# Minibinder mutations against a Stappiaceae thioesterase family protein

The target is a thioesterase family protein from Stappiaceae.

Target sequence: MSIAVSRQAFNVLPDWVDYNGHMGDFAYGIAFSRSVTALMEEIGLDESYRTENEATLYTLEMRIGYQRECHEGDTFTVGTRVLAVDVKRMHLYQEMLDESGERLAWCEQVLLHVARKSGQPKAAPFPPIVAARLEGLQRAQRDQPYPDWLNRRTGIG

Starting binder: QYIFPVFDLSKIEGDIETIKMRYPDDNMPVYVTIERSLDEDGNKEYTIRFTFPADLLDDLNDLLDN

Predicted structure:
Amino acid sequence: MSIAVSRQAFNVLPDWVDYNGHMGDFAYGIAFSRSVTALMEEIGLDESYRTENEATLYTLEMRIGYQRECHEGDTFTVGTRVLAVDVKRMHLYQEMLDESGERLAWCEQVLLHVARKSGQPKAAPFPPIVAARLEGLQRAQRDQPYPDWLNRRTGIG
Amino acid sequence: QYIFPVFDLSKIEGDIETIKMRYPDDNMPVYVTIERSLDEDGNKEYTIRFTFPADLLDDLNDLLDN
Repeated sequence: MSIAVSRQAFNVLPDWVDYNGHMGDFAYGIAFSRSVTALMEEIGLDESYRTENEATLYTLEMRIGYQRECHEGDTFTVGTRVLAVDVKRMHLYQEMLDESGERLAWCEQVLLHVARKSGQPKAAPFPPIVAARLEGLQRAQRDQPYPDWLNRRTGIG
Repeated sequence: QYIFPVFDLSKIEGDIETIKMRYPDDNMPVYVTIERSLDEDGNKEYTIRFTFPADLLDDLNDLLDN
């Protein structure tokens, strides 16, 4: 398997809706965050790695756009693309799609790899195998179109 | 588990707001600048930037060695 886009499926949970019965803004964030966790597991930044190396990802910048509401019991997917990667950062773009393929929301993140050196958290290079997997995911997506709004942000490359 | 800070963006009242919070996992103090805007169709967009303590990112050898 060489998925060009990491994909996660979700149901809108009862705890994710507000008093209007609509999925709250915070719940979109939860879905995007869990989808990053799934990507991290795919590339080797899983819980064992983070615990053994006292390492994690810090968000440097996030952009999120809300385009369509959804309701308790609805299903949706989140696709996560690696747009760019350097020695210690990754640039991700995520789309949240309903069952018909219509975009509910999107998210763009710049994440920094951080590990402890002498007890202090510091920016740190990705391990070689993680870097290779990120680069592979980025290359697999190189020909996919970018939405126009992504060209307005500062990224890493 | 990776978890970025989740907060209720609907409670941001102005076009820009800066808050101080603790980043998950490391309980790291950060300043978060939140910018609210609208796209061409009037849909809400947010830009969120995290400013970490200088000593976290200010190791010149790590930054220069890139």

Every structure and outcome here is a computer prediction, not a laboratory measurement.

## I48K, F50W

Problem: The starting binder is our template, the best design so far. Its Ile48 and Phe50 pair backbones with target Met62 and Leu60 and pack against them. Can lysine and tryptophan substitute?

Solution: The variant is far less likely to bind, by the model, which cannot place it reliably. Added charge or bulk may disrupt the strand pairing.

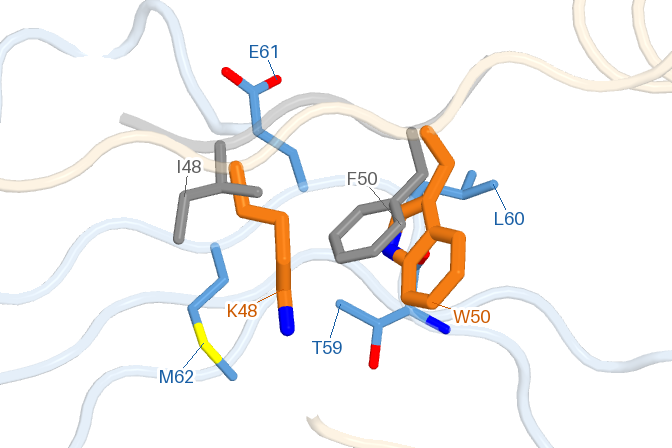
F50W and I48K beside target Thr59 to Met62, with old side chains gray, new ones orange and target residues blue. These views use one predicted model apiece and draw its polar contacts as dashes; the text goes by what most predictions agree on, which may be fewer bonds.

## Q1N, I19F, Y23D, D25Y

Problem: Binder Tyr23 rests on target Tyr58 and hydrogen-bonds to the Thr59 backbone; the other three contribute little contact. What happens when all four change?

Solution: The prediction holds level. Asp23 only grazes Tyr58, while Asn1 hydrogen-bonds to target Arg50 and Thr56, possibly compensating.

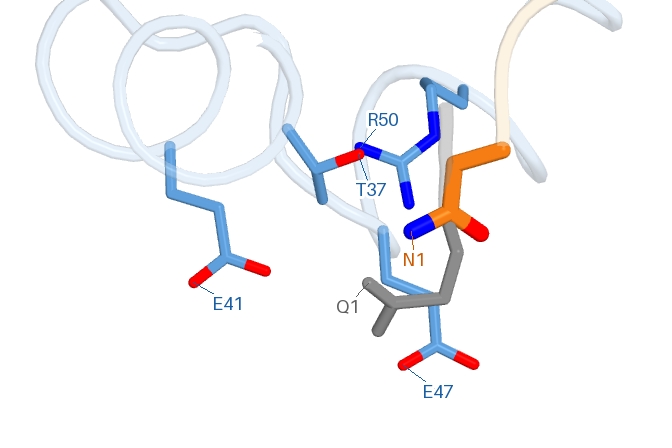
Q1N near target Thr37 and Arg50.

## Y2S, Y23V, Y46D, I48F

Problem: Besides positions 23 and 48, this changes Tyr2, nestled against target Val36, Met40 and Leu57, and Tyr46, lying on target Ile64 and Tyr66. What follows?

Solution: In silico, it is a draw. Ser2 gives up that packing and Asp46 approaches the like-charged target Asp25, but Phe48 reaches both Met62 and Ile64. Gains may offset losses.

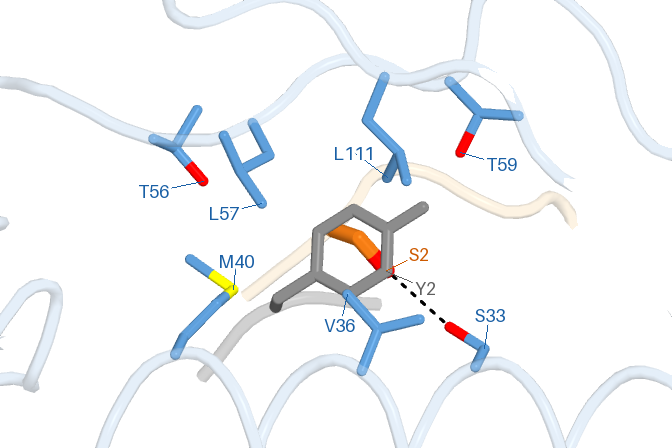
Y2S near target Ser33, Val36 and Met40.

## F7I, F52T, L57V, N66Y

Problem: Phe52 covers target Tyr58 and Leu60, Leu57 meets target Leu112, and the others are peripheral. Does shrinking these two matter?

Solution: The model sees little difference. Both lose their packing, though new contacts from binder Ile3 and Phe4 may make up for it.

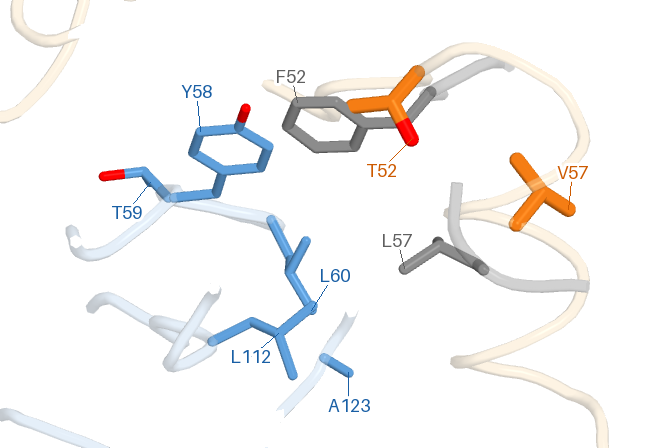
L57V and F52T near target Tyr58, Leu60 and Leu112.

## D26N, D39E, I48L, L56H

Problem: Binder Asp26 forms a salt bridge with target Arg116, Leu56 leans on target Tyr58, and Asp39 brushes target Gln67. How do their replacements fare alongside Leu48?

Solution: They are computed to be unfavorable. Leu48 preserves the Met62 contacts, so suspicion falls on neutral Asn26, which loses the bridge, and His56, which leaves Tyr58.

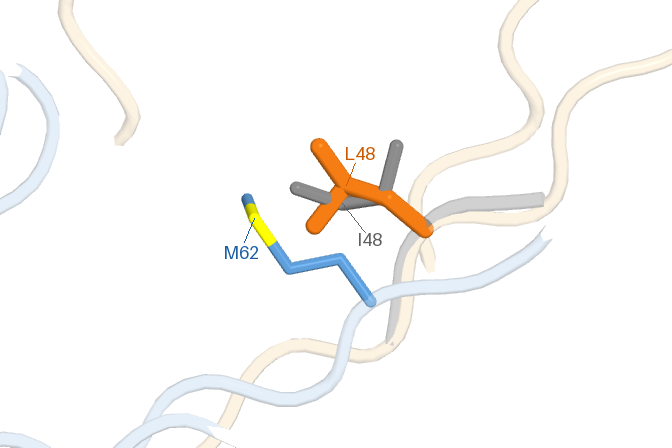
I48L beside target Met62.

## Y23V, E45L, D59Q, N66V

Problem: Glu45 and Asp59 form salt bridges with target Arg63 and Lys122. Can both go, as positions 23 and 66 become valine?

Solution: The variant ties with the template in the prediction. Leu45 still touches target Trp106, Gln59 lies against Lys122 and Val23 against Tyr58, so packing may suffice.

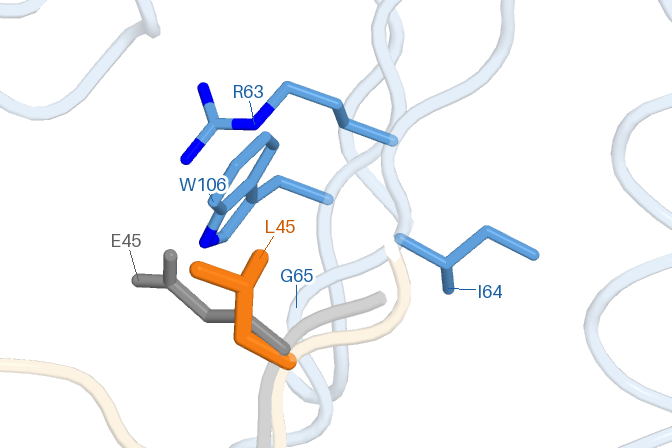
E45L near target Arg63 and Trp106.

## Y23I, N43V

Problem: Tyr23 sits on target Tyr58, and Asn43 on target Gln67. Do branched, nonpolar side chains suit them?

Solution: The pair underperforms in silico. Both packing contacts persist. Ile23 loses the hydrogen bond to target Thr59, but so did earlier tolerated replacements, leaving the decline unexplained.

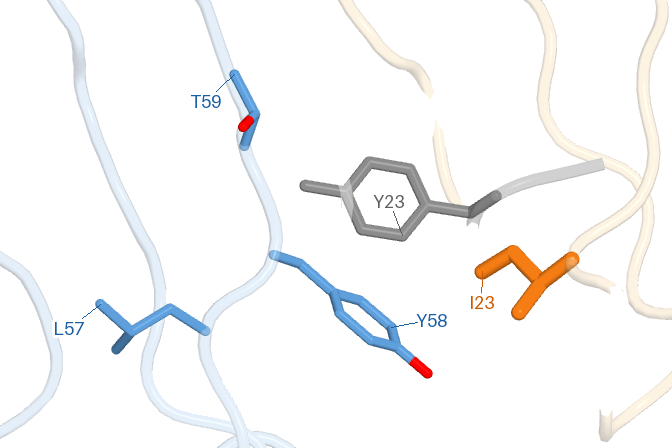
Y23I beside target Tyr58 and Thr59.

## Y23L, E45G, D59E, L63M

Problem: Tyr23 and the two bridging acids change again, along with Leu63, which skims target Lys88. What if position 45 has no side chain?

Solution: Predicted binding is about unchanged. Both bridges and the contact with target Trp106 disappear, while binder Ile3 gains a hold on target Tyr58 and Thr59. Neither bridge seems essential.

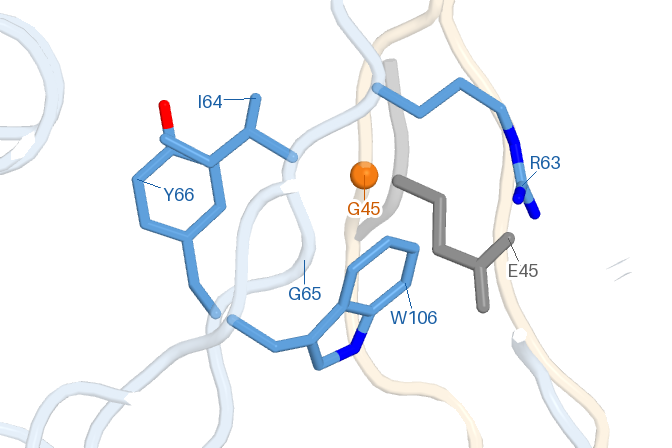
E45G near target Arg63 and Trp106.

## V6F, Y23L, Y46M, F52D

Problem: Val6 touches target Phe26 and Ile30. What comes of enlarging it while replacing the interface rings at 23, 46 and 52?

Solution: This variant comes out behind in the prediction. Phe6 keeps only Ile30, Met46 stops packing on target Ile64, and Asp52 loses contact, perhaps because charge suits the Tyr58 and Leu60 patch poorly.

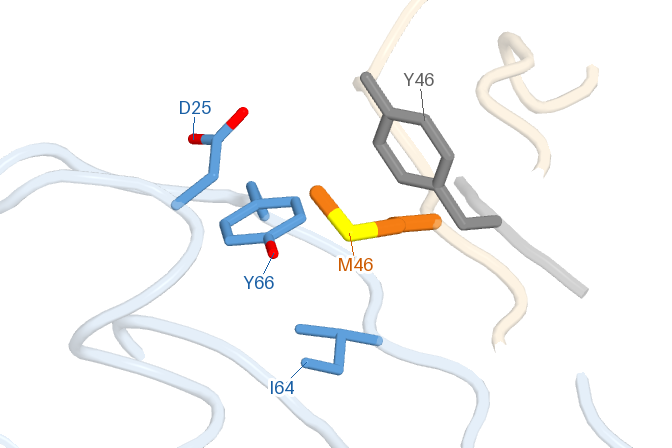
Y46M among target Asp25, Ile64 and Tyr66.

## Y23F, E40Y, E45I, I48S

Problem: Ile48 covers target Met62, whereas Glu40 has no steady partner. How does serine at 48 do, with Tyr23 and Glu45 also changed?

Solution: By the model, binding becomes less likely. Phe23 and Ile45 retain their packing, but Ser48 keeps only its backbone pairing. Uncovering the greasy methionine is a plausible cost.

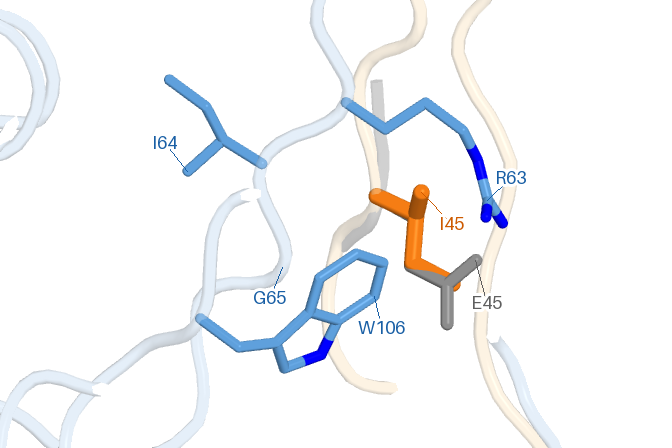
E45I near target Arg63 and Trp106.

## K44L, F50L

Problem: Lys44 bridges to target Asp25, and Phe50 spans target Thr59 and Leu60. Can leucine serve at both?

Solution: The change is computed to be neutral. Both backbone pairings survive, Leu44 packs against target Tyr66, and Leu50 retains Thr59. The pairing may matter more than the lost side-chain contacts.

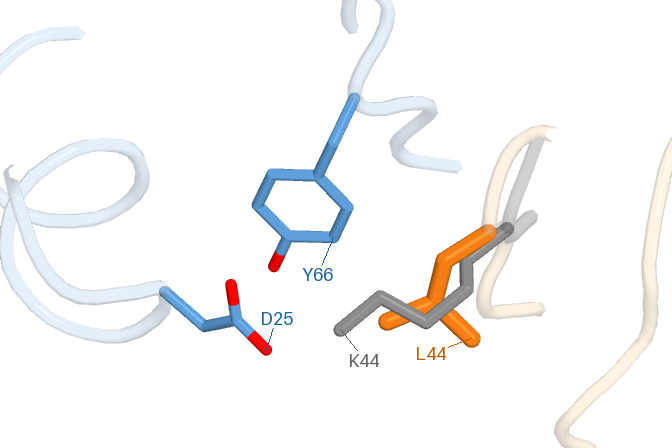
K44L beside target Asp25 and Tyr66.

## V6Q, Y23I, I48F, L63Y

Problem: Val6, Tyr23 and Ile48 all pack against the target, while Leu63 hardly reaches it. What does this combination do?

Solution: It performs like the template in silico. Gln6 loses contact, Phe48 stays on target Met62, and Tyr63 finds target Leu60, perhaps balancing the loss. Ile23 is tolerated in this company.

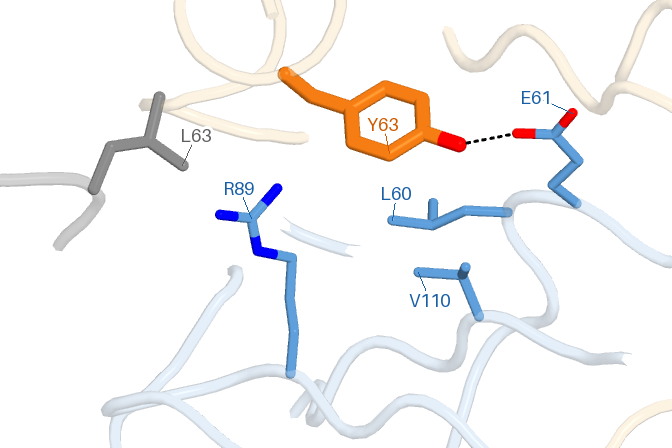
L63Y near target Leu60 and Glu61, with the old binder overlaid on the new pose.

## L9F, K44H, E45Q, T47Q

Problem: Leu9 touches target Tyr66, Thr47 touches target Arg63, and Lys44 and Glu45 form salt bridges. What is the effect of replacing all four?

Solution: The prediction puts the variant behind. Phe9 moves to target Ile64, Gln47 hydrogen-bonds to target Glu61, and both bridges vanish. Each was dispensable before, so their joint loss or another mutation may be responsible.

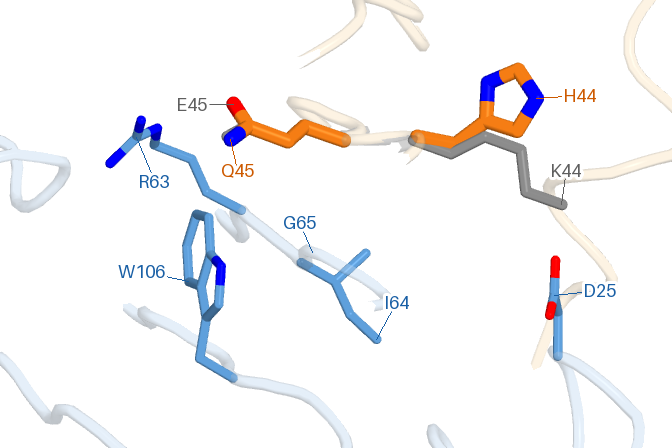
E45Q and K44H near target Asp25, Arg63 and Trp106.

## L9F, Y46K, T47Y, D59E

Problem: Leu9 and Thr47 change again, with Asp59, partner of target Lys122, and Tyr46, which covers target Ile64 and Tyr66. How does this set compare?

Solution: It underperforms in silico, although Lys46 bridges to target Asp25, Tyr47 hydrogen-bonds to target Glu61 and Glu59 keeps its bridge. Phe9 shifts toward target Phe26 and Gly29. Positions 9 and 47 changed in both this setback and the previous one, so extra bulk there may hurt.

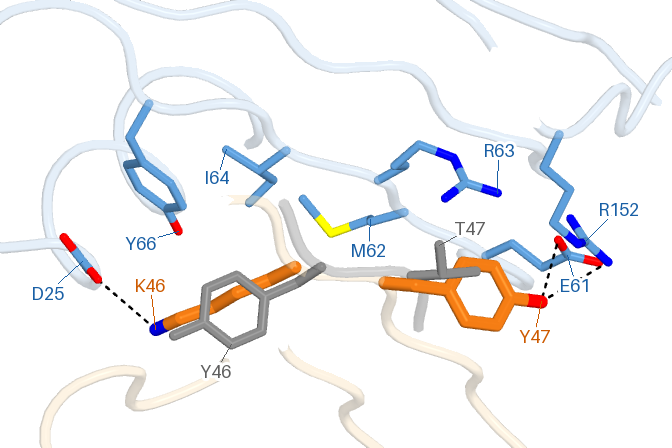
Y46K and T47Y near target Asp25, Glu61 and Arg63.

## I48F, L56V

Problem: Ile48 lies on target Met62, and Leu56 on target Tyr58. What if one grows and the other shrinks?

Solution: The variant comes out ahead in the prediction and becomes the template. Phe48 covers both Met62 and Ile64, while Val56 just grazes target Pro121. Broader nonpolar coverage may help, though Phe48 appeared in two level variants and cannot take sole credit.

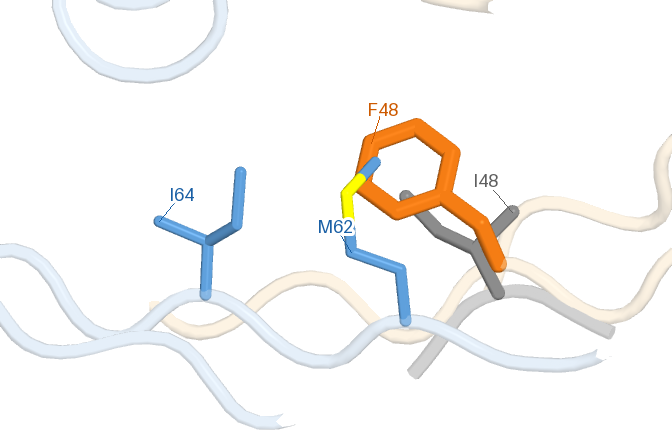
I48F beside target Met62 and Ile64.

## P5E, M28V, K44R, F52Y

Problem: In the new template, Pro5 has no steady partner, Met28 touches target Tyr58 and Pro121, Lys44 bridges to target Asp25, and Phe52 covers target Tyr58 and Leu60. What do these replacements bring?

Solution: They are computed to be favorable, and all four join the template. The pose shifts: Val28 keeps its partners, Arg44 trades the bridge for packing on target Tyr66, and Tyr52 adds a hydrogen bond to the target Thr59 backbone. That bond may contribute, although Tyr23 loses its own.

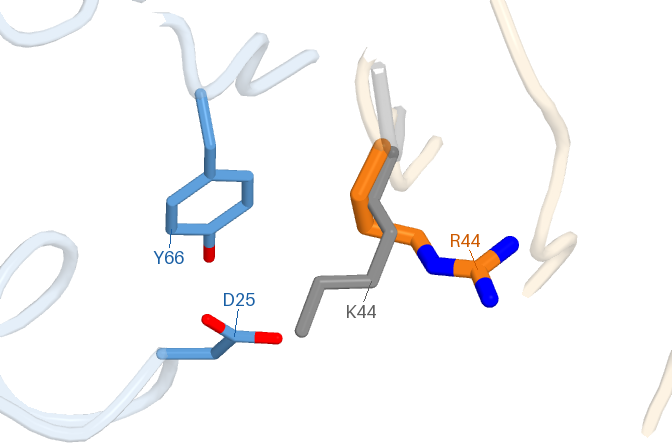
K44R beside target Asp25 and Tyr66.

## F4P, D26I, Y46R, D58R

Problem: Phe4 packs against target Phe26, Gly29 and Met62. Binder Asp26 holds target Tyr58 and Arg116, Tyr46 hydrogen-bonds to target Asp25, and Asp58 skims target Ala123. Can they be exchanged?

Solution: The variant falls far behind in the prediction. The pose moves, Pro4 loses contact and Ile26 forfeits both polar bonds, while Arg46 bridges to Asp25. Proline may also distort the binder's first helix.

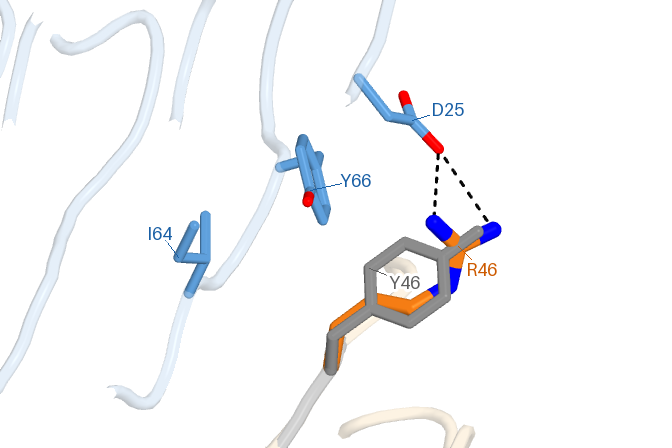
Y46R among target Asp25, Ile64 and Tyr66.

## V28M, Y52F

Problem: Val28 touches target Tyr58 and Pro121, and Tyr52 bonds to target Thr59. What happens if both revert?

Solution: The reversion is computed to be unfavorable. Met28 no longer packs on Tyr58, and Phe52, lacking the hydroxyl, loses Thr59. At least one of the two template residues therefore seems to help.

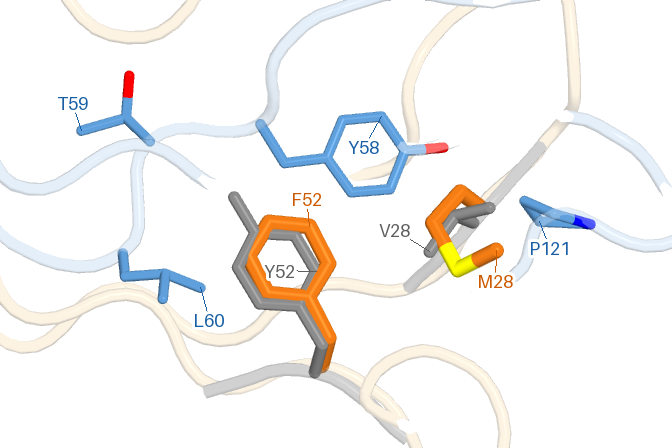
Y52F and V28M near target Tyr58, Thr59 and Pro121.

## What the target asks of a binder

The best design carries P5E, M28V, K44R, I48F, F52Y and L56V. By the model, it is far more likely to bind than the start, with a confidently predicted interface.

Final binder: QYIFEVFDLSKIEGDIETIKMRYPDDNVPVYVTIERSLDEDGNREYTFRFTYPADVLDDLNDLLDN

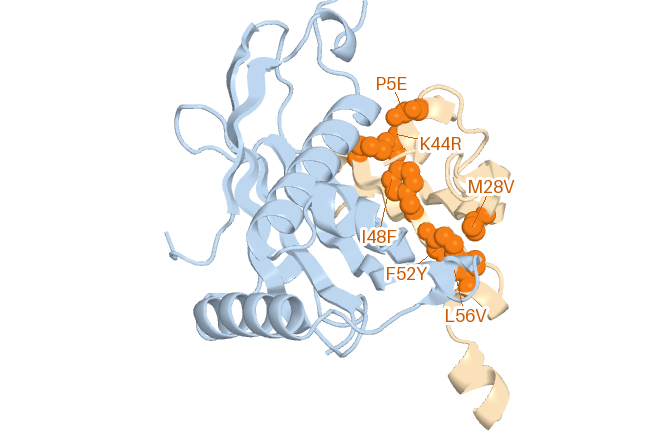
The final complex, target pale blue and binder pale orange, with changed side chains as orange spheres.

The predictions favor a binder strand whose residues 44, 46, 48 and 50 pair with the backbone of target Tyr66, Ile64, Met62 and Leu60. Nonpolar side chains suit 48 and 50, with phenylalanine at both in the best design. Around this strand they favor Phe4 against target Phe26 and Met62, Tyr46 on target Tyr66, Val28 and Tyr52 around target Tyr58, and Asp26 facing target Arg116. The salt bridges from binder positions 44, 45 and 59 appear optional.

Judging from combined mutations, the predictions argue against lysine or serine at 48, tryptophan at 50, proline at 4, aspartate at 52, extra bulk at 9 and 47, and removing the charge at 26.